# A minibinder against a mycobacterial DUF4333 protein

The binder covers an exposed strand of the target, the helix beside it and a neighbouring acidic patch. This surface, on a DUF4333 domain-containing protein from Mycobacteriaceae, offers backbone for strand pairing and a mixture of charged, polar and hydrophobic side chains.

Target sequence: MPRWSTVAPALVAMVMLGSCSVPTDKSVSRERVQDQIVEEVTEQSGAAPDSVSCPGDLAASVGATLECTLADDGQQRHVSVTVGSAEGDQVDLHIEQTIGRETVAEQIAEQIGRQIGRAPQSVTCPADLGGNEGATLRCELRDAGKTYGVTVTTVNRGEVTFDIKVDEQPR

Starting binder: MVEIKIYREGNILIFEFYFDDGSSIRIELKPKGDVIRIYIYEYFPDRSFRFSPLNRNEFIRFISLQ

This is the structural model for those sequences.
Amino acid sequence: MPRWSTVAPALVAMVMLGSCSVPTDKSVSRERVQDQIVEEVTEQSGAAPDSVSCPGDLAASVGATLECTLADDGQQRHVSVTVGSAEGDQVDLHIEQTIGRETVAEQIAEQIGRQIGRAPQSVTCPADLGGNEGATLRCELRDAGKTYGVTVTTVNRGEVTFDIKVDEQPR
Amino acid sequence: MVEIKIYREGNILIFEFYFDDGSSIRIELKPKGDVIRIYIYEYFPDRSFRFSPLNRNEFIRFISLQ
Repeated sequence: MPRWSTVAPALVAMVMLGSCSVPTDKSVSRERVQDQIVEEVTEQSGAAPDSVSCPGDLAASVGATLECTLADDGQQRHVSVTVGSAEGDQVDLHIEQTIGRETVAEQIAEQIGRQIGRAPQSVTCPADLGGNEGATLRCELRDAGKTYGVTVTTVNRGEVTFDIKVDEQPR
Repeated sequence: MVEIKIYREGNILIFEFYFDDGSSIRIELKPKGDVIRIYIYEYFPDRSFRFSPLNRNEFIRFISLQ
């Protein structure tokens, strides 16, 4: 009579194929992120912005960030959206706004134009203004063939308030 | 002595305050849908200026502190 008490029970290890839990890499759709931005801006200001544009979906993982743009009353803002928490199906978004360089340049040109009675030749800013209080940005104003430096300083982070000073002397 | 001007540019109501030191303040009340947007421009004697786009709550606080 054969003895088979040493049967190989180690053959059972082959059943591990494809039974991995599927990681659901959920994302927050572009539309949902945009809706959340609209909701928060409307709550803060009392009116919906003219438009919000995000370049794509936001990964639903803590610390994921998406940079969007917001247009409101002729002003462009940059909106940074960060995932603060993601528990179960709930994703908490932290939204921060900064003034875009194009809007800073437009405000400088408009206000200087009021002072001198005509639009300056150009205003250009090399970067966006930083959101921290006291952050500075150097822009360039050209008028009447002269070039002036312009210092822009963030005054109040939460209110998007900034100071503008044109150099007294051209470069 | 403060000189005050109040006028409209289109649908925007404008307040201008001129102070003896050469500084001034311009407040623009611009309708947007069912609400008013408030823009404050502060012009300093050194020709620098400050721009403040206020929301409704911030503006209420501003006028309440006078």

The binder's fifth strand lies along the target strand, with binder F49 and F51 making backbone hydrogen bonds to target I164 and F162. Its third and fourth strands reach Q111 and R114 on the target helix and D72 and D73 in the acidic patch.

All structures and binding effects described here, however plausible, are computed rather than measured. Each step makes replacements in the template, meaning the best design so far.

## 1. R26→D + F49→Y + R50→N

Here R26→D + F49→Y + R50→N is examined. Predicted binding is diminished by it.

In the template, binder R26 sits near the similarly charged target R114, F49 rests against target Q111 and I164, and R50 forms a salt bridge with target D163. Aspartate might relieve the repulsion, but tyrosine adds a hydroxyl to a packed site and asparagine removes a paired charge. The variant has no reliable pose, and these effects cannot be separated. The starting design remains the template.

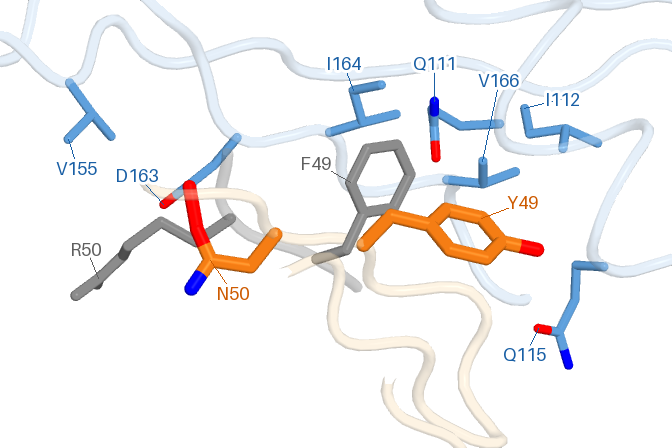
Binder F49→Y and R50→N, with old side chains in gray, new ones in orange and target residues, including Q111, D163 and I164, in blue. Here and below, any dashes link polar atoms that lie close in one sampled model; only those that persist from model to model count as bonds in the text.

## 2. R37→H + Y39→F + N55→D

With R37→H + Y39→F + N55→D on the binder, predicted affinity decreases relative to the template.

Binder R37 and Y39, on the fourth strand, provide a salt bridge to target D72 and a hydrogen bond to target D73, while loop residue N55 touches target S45. Histidine is mostly neutral and phenylalanine has no hydroxyl, so the hold on the acidic patch may loosen. No dependable pose confirms this, and the set is dropped.

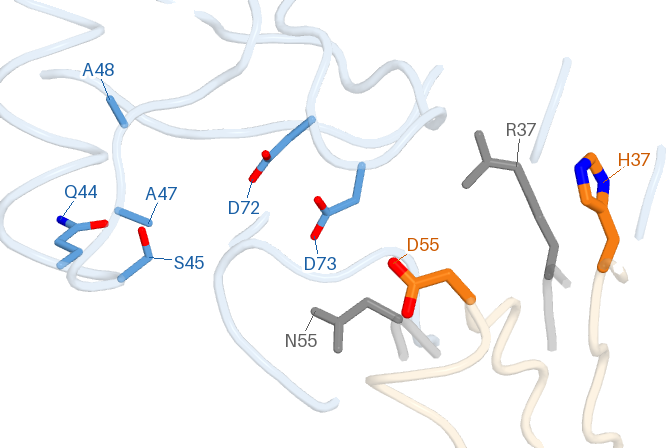
Binder R37→H and N55→D near target S45, D72 and D73.

## 3. F49→L

Predicted affinity after F49→L stands below that of the template.

Leucine keeps this fifth-strand position hydrophobic and could in principle make the same backbone bond to target I164, yet the variant cannot be placed with confidence. This lone replacement suggests that the broad ring fills the space by target Q111 and I164 better than a smaller, branched chain. F49 stays.

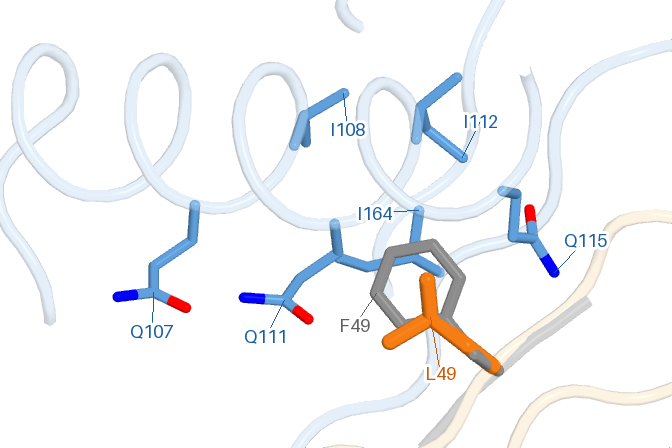
Binder F49→L among target Q111, I112, Q115 and I164.

## 4. R26→Q + Y43→R + R56→L

This step examines R26→Q + Y43→R + R56→L, which diminishes modelled binding.

Glutamine removes a positive charge near target R114, but arginine introduces another where binder Y43 packs against and hydrogen-bonds to target Q111. R56, in the binder's helix, only grazes target E43, S45 and G46. Losing the tyrosine or adding charge by the target helix could matter, but the variant's pose is uncertain. The template is unchanged.

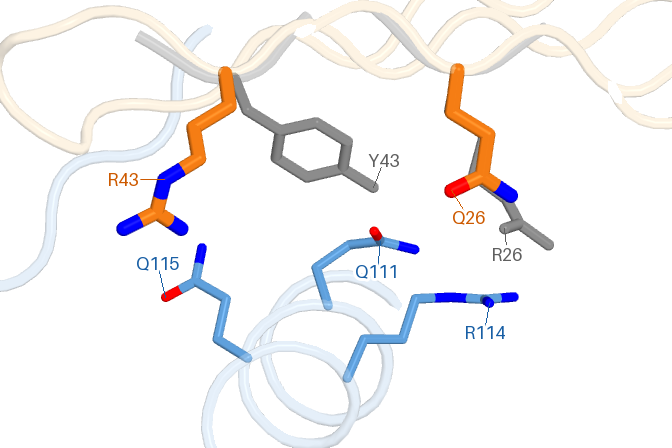
Binder Y43→R and R26→Q, laid onto the template's pose, with target Q111, R114 and Q115.

## 5. S52→V

With S52→V on the binder, computed affinity roughly matches the template's.

Serine and valine alike only brush target T161 from the fifth strand, so the extra hydrophobic surface seems to find little to cover. Elsewhere, binder Y41 gains a hydrogen bond to target Q107, with no clear benefit. Serine is retained.

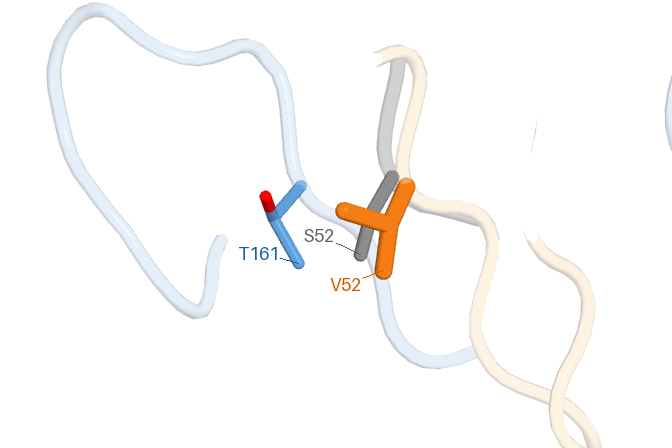
Binder S52→V beside target T161.

## 6. Y43→N + F49→W + R50→F

Expected affinity after Y43→N + F49→W + R50→F falls below the template's.

Binder Y43 and F49 both lean on target Q111, and R50 pairs with target D163. Asparagine may be too short and tryptophan too bulky, while phenylalanine cannot form a salt bridge. Without a trustworthy pose, these remain possibilities. None of the replacements is kept.

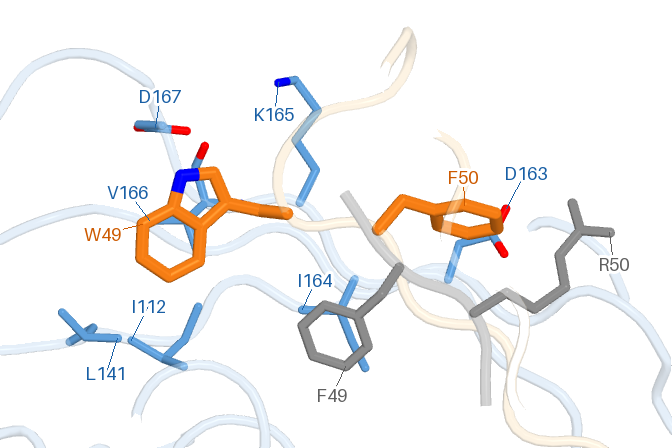
Binder F49→W and R50→F, laid onto the template's pose, near target I112, D163, I164 and K165.

## 7. Y43→Q + F51→Y + P53→N

Here Y43→Q + F51→Y + P53→N is examined. Predicted binding is greatly enhanced by it.

Binder P53 touches target V160, but proline has no backbone NH to donate. N53 keeps that packing and adds a backbone hydrogen bond with V160, plausibly extending the strand pairing, as well as a hydrogen bond to target Q75. Binder Y51 preserves phenylalanine's contacts with target Q107 and F162 and also reaches V160. Binder Q43 gives up target Q111 and merely skims Q115.

The pose shifts: binder F49 gains target I112, binder R61 forms a salt bridge with target E159, and binder V35 leaves target G46 and A47. This step alone cannot apportion the credit, and all three replacements enter the new template.

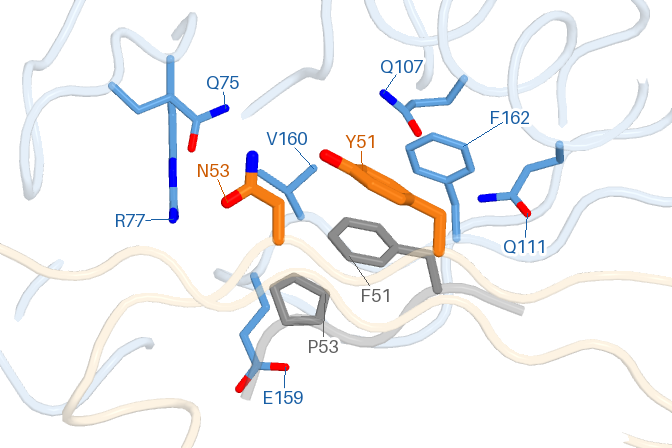
Binder F51→Y and P53→N with target Q75, Q107, V160 and F162.

## 8. R37→H + R50→Y + N53→I

With R37→H + R50→Y + N53→I, predicted affinity decreases sharply relative to the new template.

In that template, binder R37 pairs with target D73, R50 with target D163, and N53 hydrogen-bonds to target Q75. The replacements remove both positive charges and the amide, which may explain why no convincing pose emerges. They are discarded.

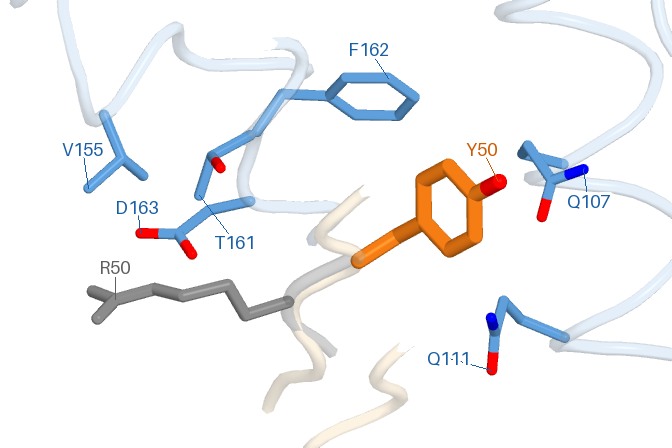
Binder R50→Y, laid onto the template's pose, near target V155, T161 and D163.

## 9. R37→Q

Modelled affinity after R37→Q stands about level with the template's.

Glutamine still lies against target D73 but loses arginine's salt bridge. That bridge appears to contribute little, perhaps because the attraction barely repays the cost of taking water from the charges. The template keeps R37.

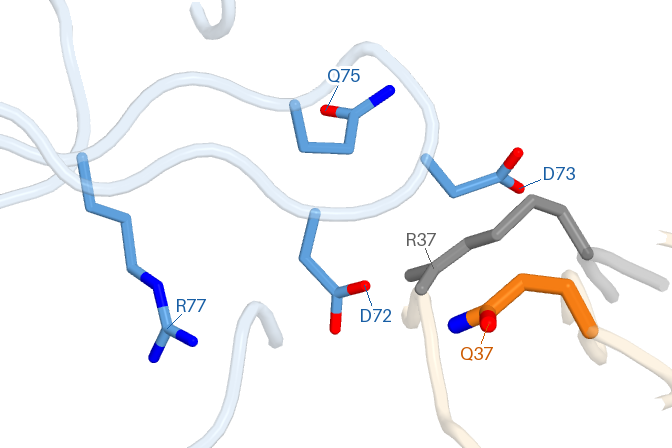
Binder R37→Q beside target D72, D73, Q75 and R77.

## 10. R50→K

This step examines R50→K, which greatly diminishes computed binding.

Binder R50 stretches over target V155 and T161 and forms a salt bridge with D163. Lysine keeps the charge, yet the variant has no reliable placement. Charge alone therefore seems insufficient: arginine's flat guanidinium group probably supplies reach, packing and hydrogen-bond geometry that an amine cannot. R50 stays.

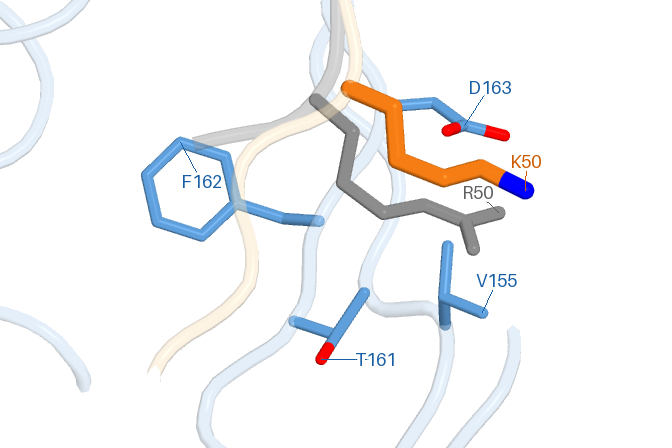
Binder R50→K with target V155, T161, F162 and D163.

## 11. R26→E + R47→Q + N57→V

With R26→E + R47→Q + N57→V on the binder, expected affinity drops far below the template's.

Locally, each change looks attractive. Binder E26 turns repulsion from target R114 into a salt bridge, and Q47 turns a glancing contact with target Q115 into a hydrogen bond. Where binder N57 has no steady partner, V57 makes a backbone bond with target Q97 and packs against Q97, G158, E159 and V160.

However, the binder moves. Its V35 gains target S45 and G46, but its R37, Y51 and E58 lose their packing against target D73, V160 and E159 respectively, and E58 approaches the similarly charged target E96. The rearrangement may cost more than the new contacts return. The template stands.

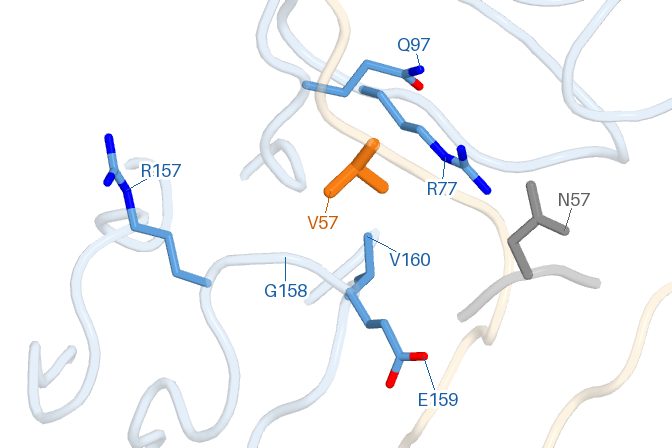
Binder N57→V, with the old binder laid onto the new pose, near target Q97, G158, E159 and V160.

## 12. F49→N + E58→Y + R61→E

Predicted affinity after F49→N + E58→Y + R61→E stands far below the template's.

Binder F49 nestles among target Q111, I112, Q115 and I164, a site that small, polar asparagine should fill poorly. In the binder's helix, replacing E58 removes a negative charge near target E159, but R61→E adds one in place of E159's salt-bridge partner. The pose is unresolved, so either loss could contribute. Nothing is carried forward.

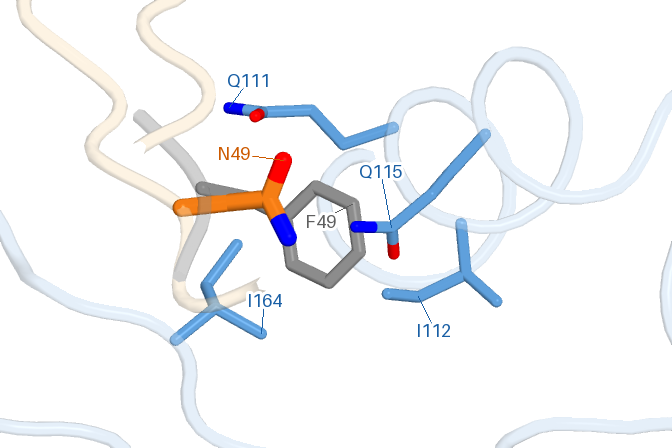
Binder F49→N among target Q111, I112, Q115 and I164.

## 13. N53→I

Here N53→I is examined alone. Modelled binding is diminished by it.

Isoleucine retains the packing and backbone bond with target V160 and adds a backbone bond with E159, but loses the hydrogen bond to Q75. As the pose shifts, binder V35, R37 and E42 find target A47, S45 and R157 respectively, while R37 slips off target D73 and binder L54 and E58 off target E159. The amide may help hold the strand's end in position, and N53 is kept.

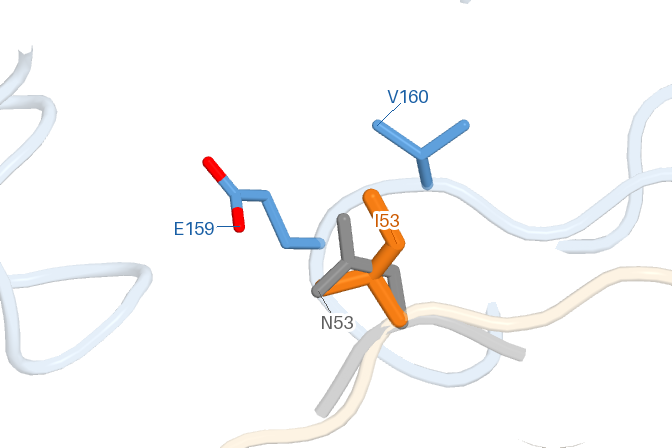
Binder N53→I, with the old binder laid onto the new pose, beside target E159 and V160.

## 14. R50→M + Y51→L + L54→V

With R50→M + Y51→L + L54→V, computed affinity decreases steeply relative to the template.

All three lie on the binder's fifth strand. Methionine cannot reproduce the salt bridge to target D163, leucine lacks the ring that covers target Q107, V160 and F162, and valine shortens a side chain touching target E159. No credible pose is found, and the set is dropped. Step 10 suggests that losing R50 could be damaging enough by itself.

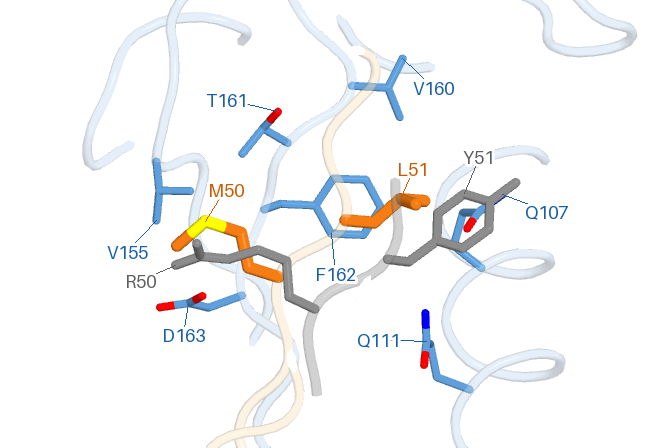
Binder Y51→L and R50→M with target Q107, V155, V160, F162 and D163.

## 15. V35→Y + Y41→D + S48→Y

Expected affinity after V35→Y + Y41→D + S48→Y lies far below the template's.

Binder V35 has no steady target contact in the template, whereas Y41 rests on target Q111 and S48 on target K165. Aspartate trades a broad ring for a small charged group, and the new tyrosines may crowd their surroundings. With the pose in doubt, the cause stays open. The template is unchanged.

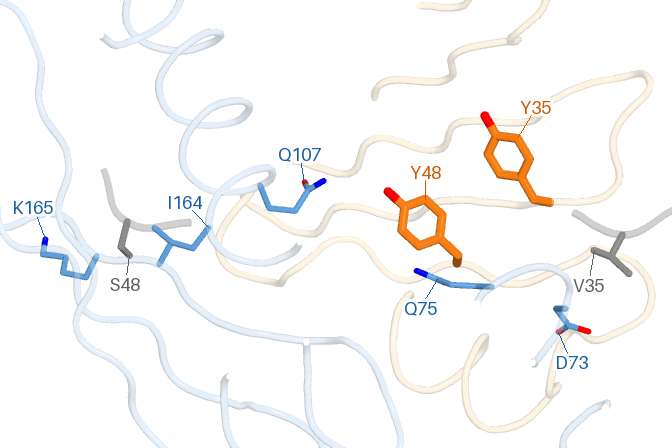
Binder S48→Y and V35→Y, laid onto the template's pose, near target D73, Q75, I164 and K165.

## 16. Y51→F

This step examines Y51→F, a return to the starting residue. Predicted binding is greatly diminished.

Phenylalanine keeps the packing against target Q107 and F162 and the backbone bond to F162, but no longer reaches V160. This isolates the tyrosine hydroxyl as important in this template, although the small change in contacts hardly explains so large an effect. Y51 stays.

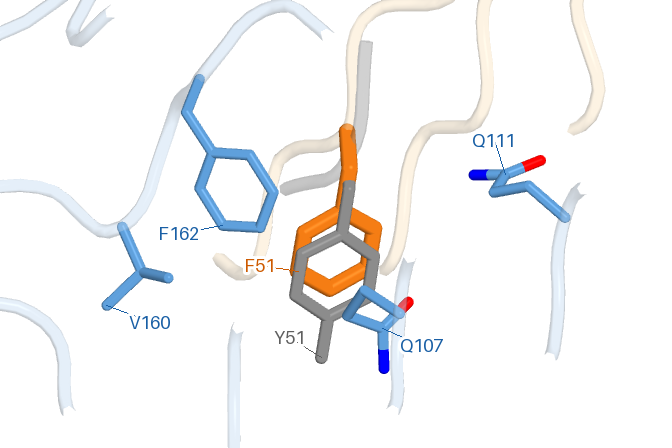
Binder Y51→F with target Q107, Q111, V160 and F162.

## 17. F62→W

With F62→W on the binder, predicted affinity increases greatly relative to the template.

Neither residue at this helix position makes steady contact with the target, and binder L54 loses its packing against target E159. The contacts do not explain the gain, though the larger ring might steady the binder's own fold. W62 joins the template.

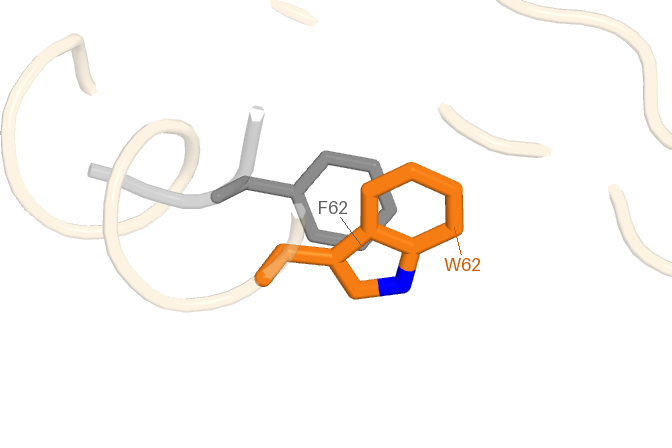
Binder F62→W, with no target residue close enough to be drawn.

## The resulting design

The best design carries Y43→Q + F51→Y + P53→N + F62→W and is predicted to bind far better than the starting one.

Final binder: MVEIKIYREGNILIFEFYFDDGSSIRIELKPKGDVIRIYIYEQFPDRSFRYSNLNRNEFIRWISLQ

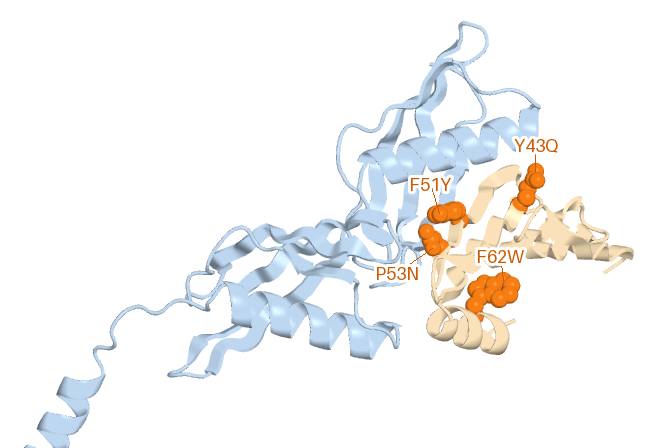
The whole final complex, with the target in pale blue, the binder in pale orange and the side chains that differ from the start as orange spheres.

## What this target wants from a binder

The predictions favor a binder strand whose backbone pairs with target V160, F162 and I164. Along it, they favor phenylalanine at binder position 49 to fill the space between the target's helix and strand, arginine at 50 to cover target V155 and T161 and pair with D163, tyrosine at 51 against target Q107 and F162, and asparagine at 53 to hydrogen-bond with target Q75. Away from the contact surface, they prefer tryptophan to phenylalanine at 62.

Salt bridges from binder E28, D46 and R61 to target R114, K165 and E159 surround this strand, though none is tested alone. Glutamine at binder position 37 and valine at 52 are tolerated without predicted gain.

The predictions argue against shrinking F49, making position 53 hydrophobic, or assuming that R50→K and Y51→F are harmless because they look conservative. They also caution against new contacts that come with a shifted pose and the loss of existing packing on target D73 and E159.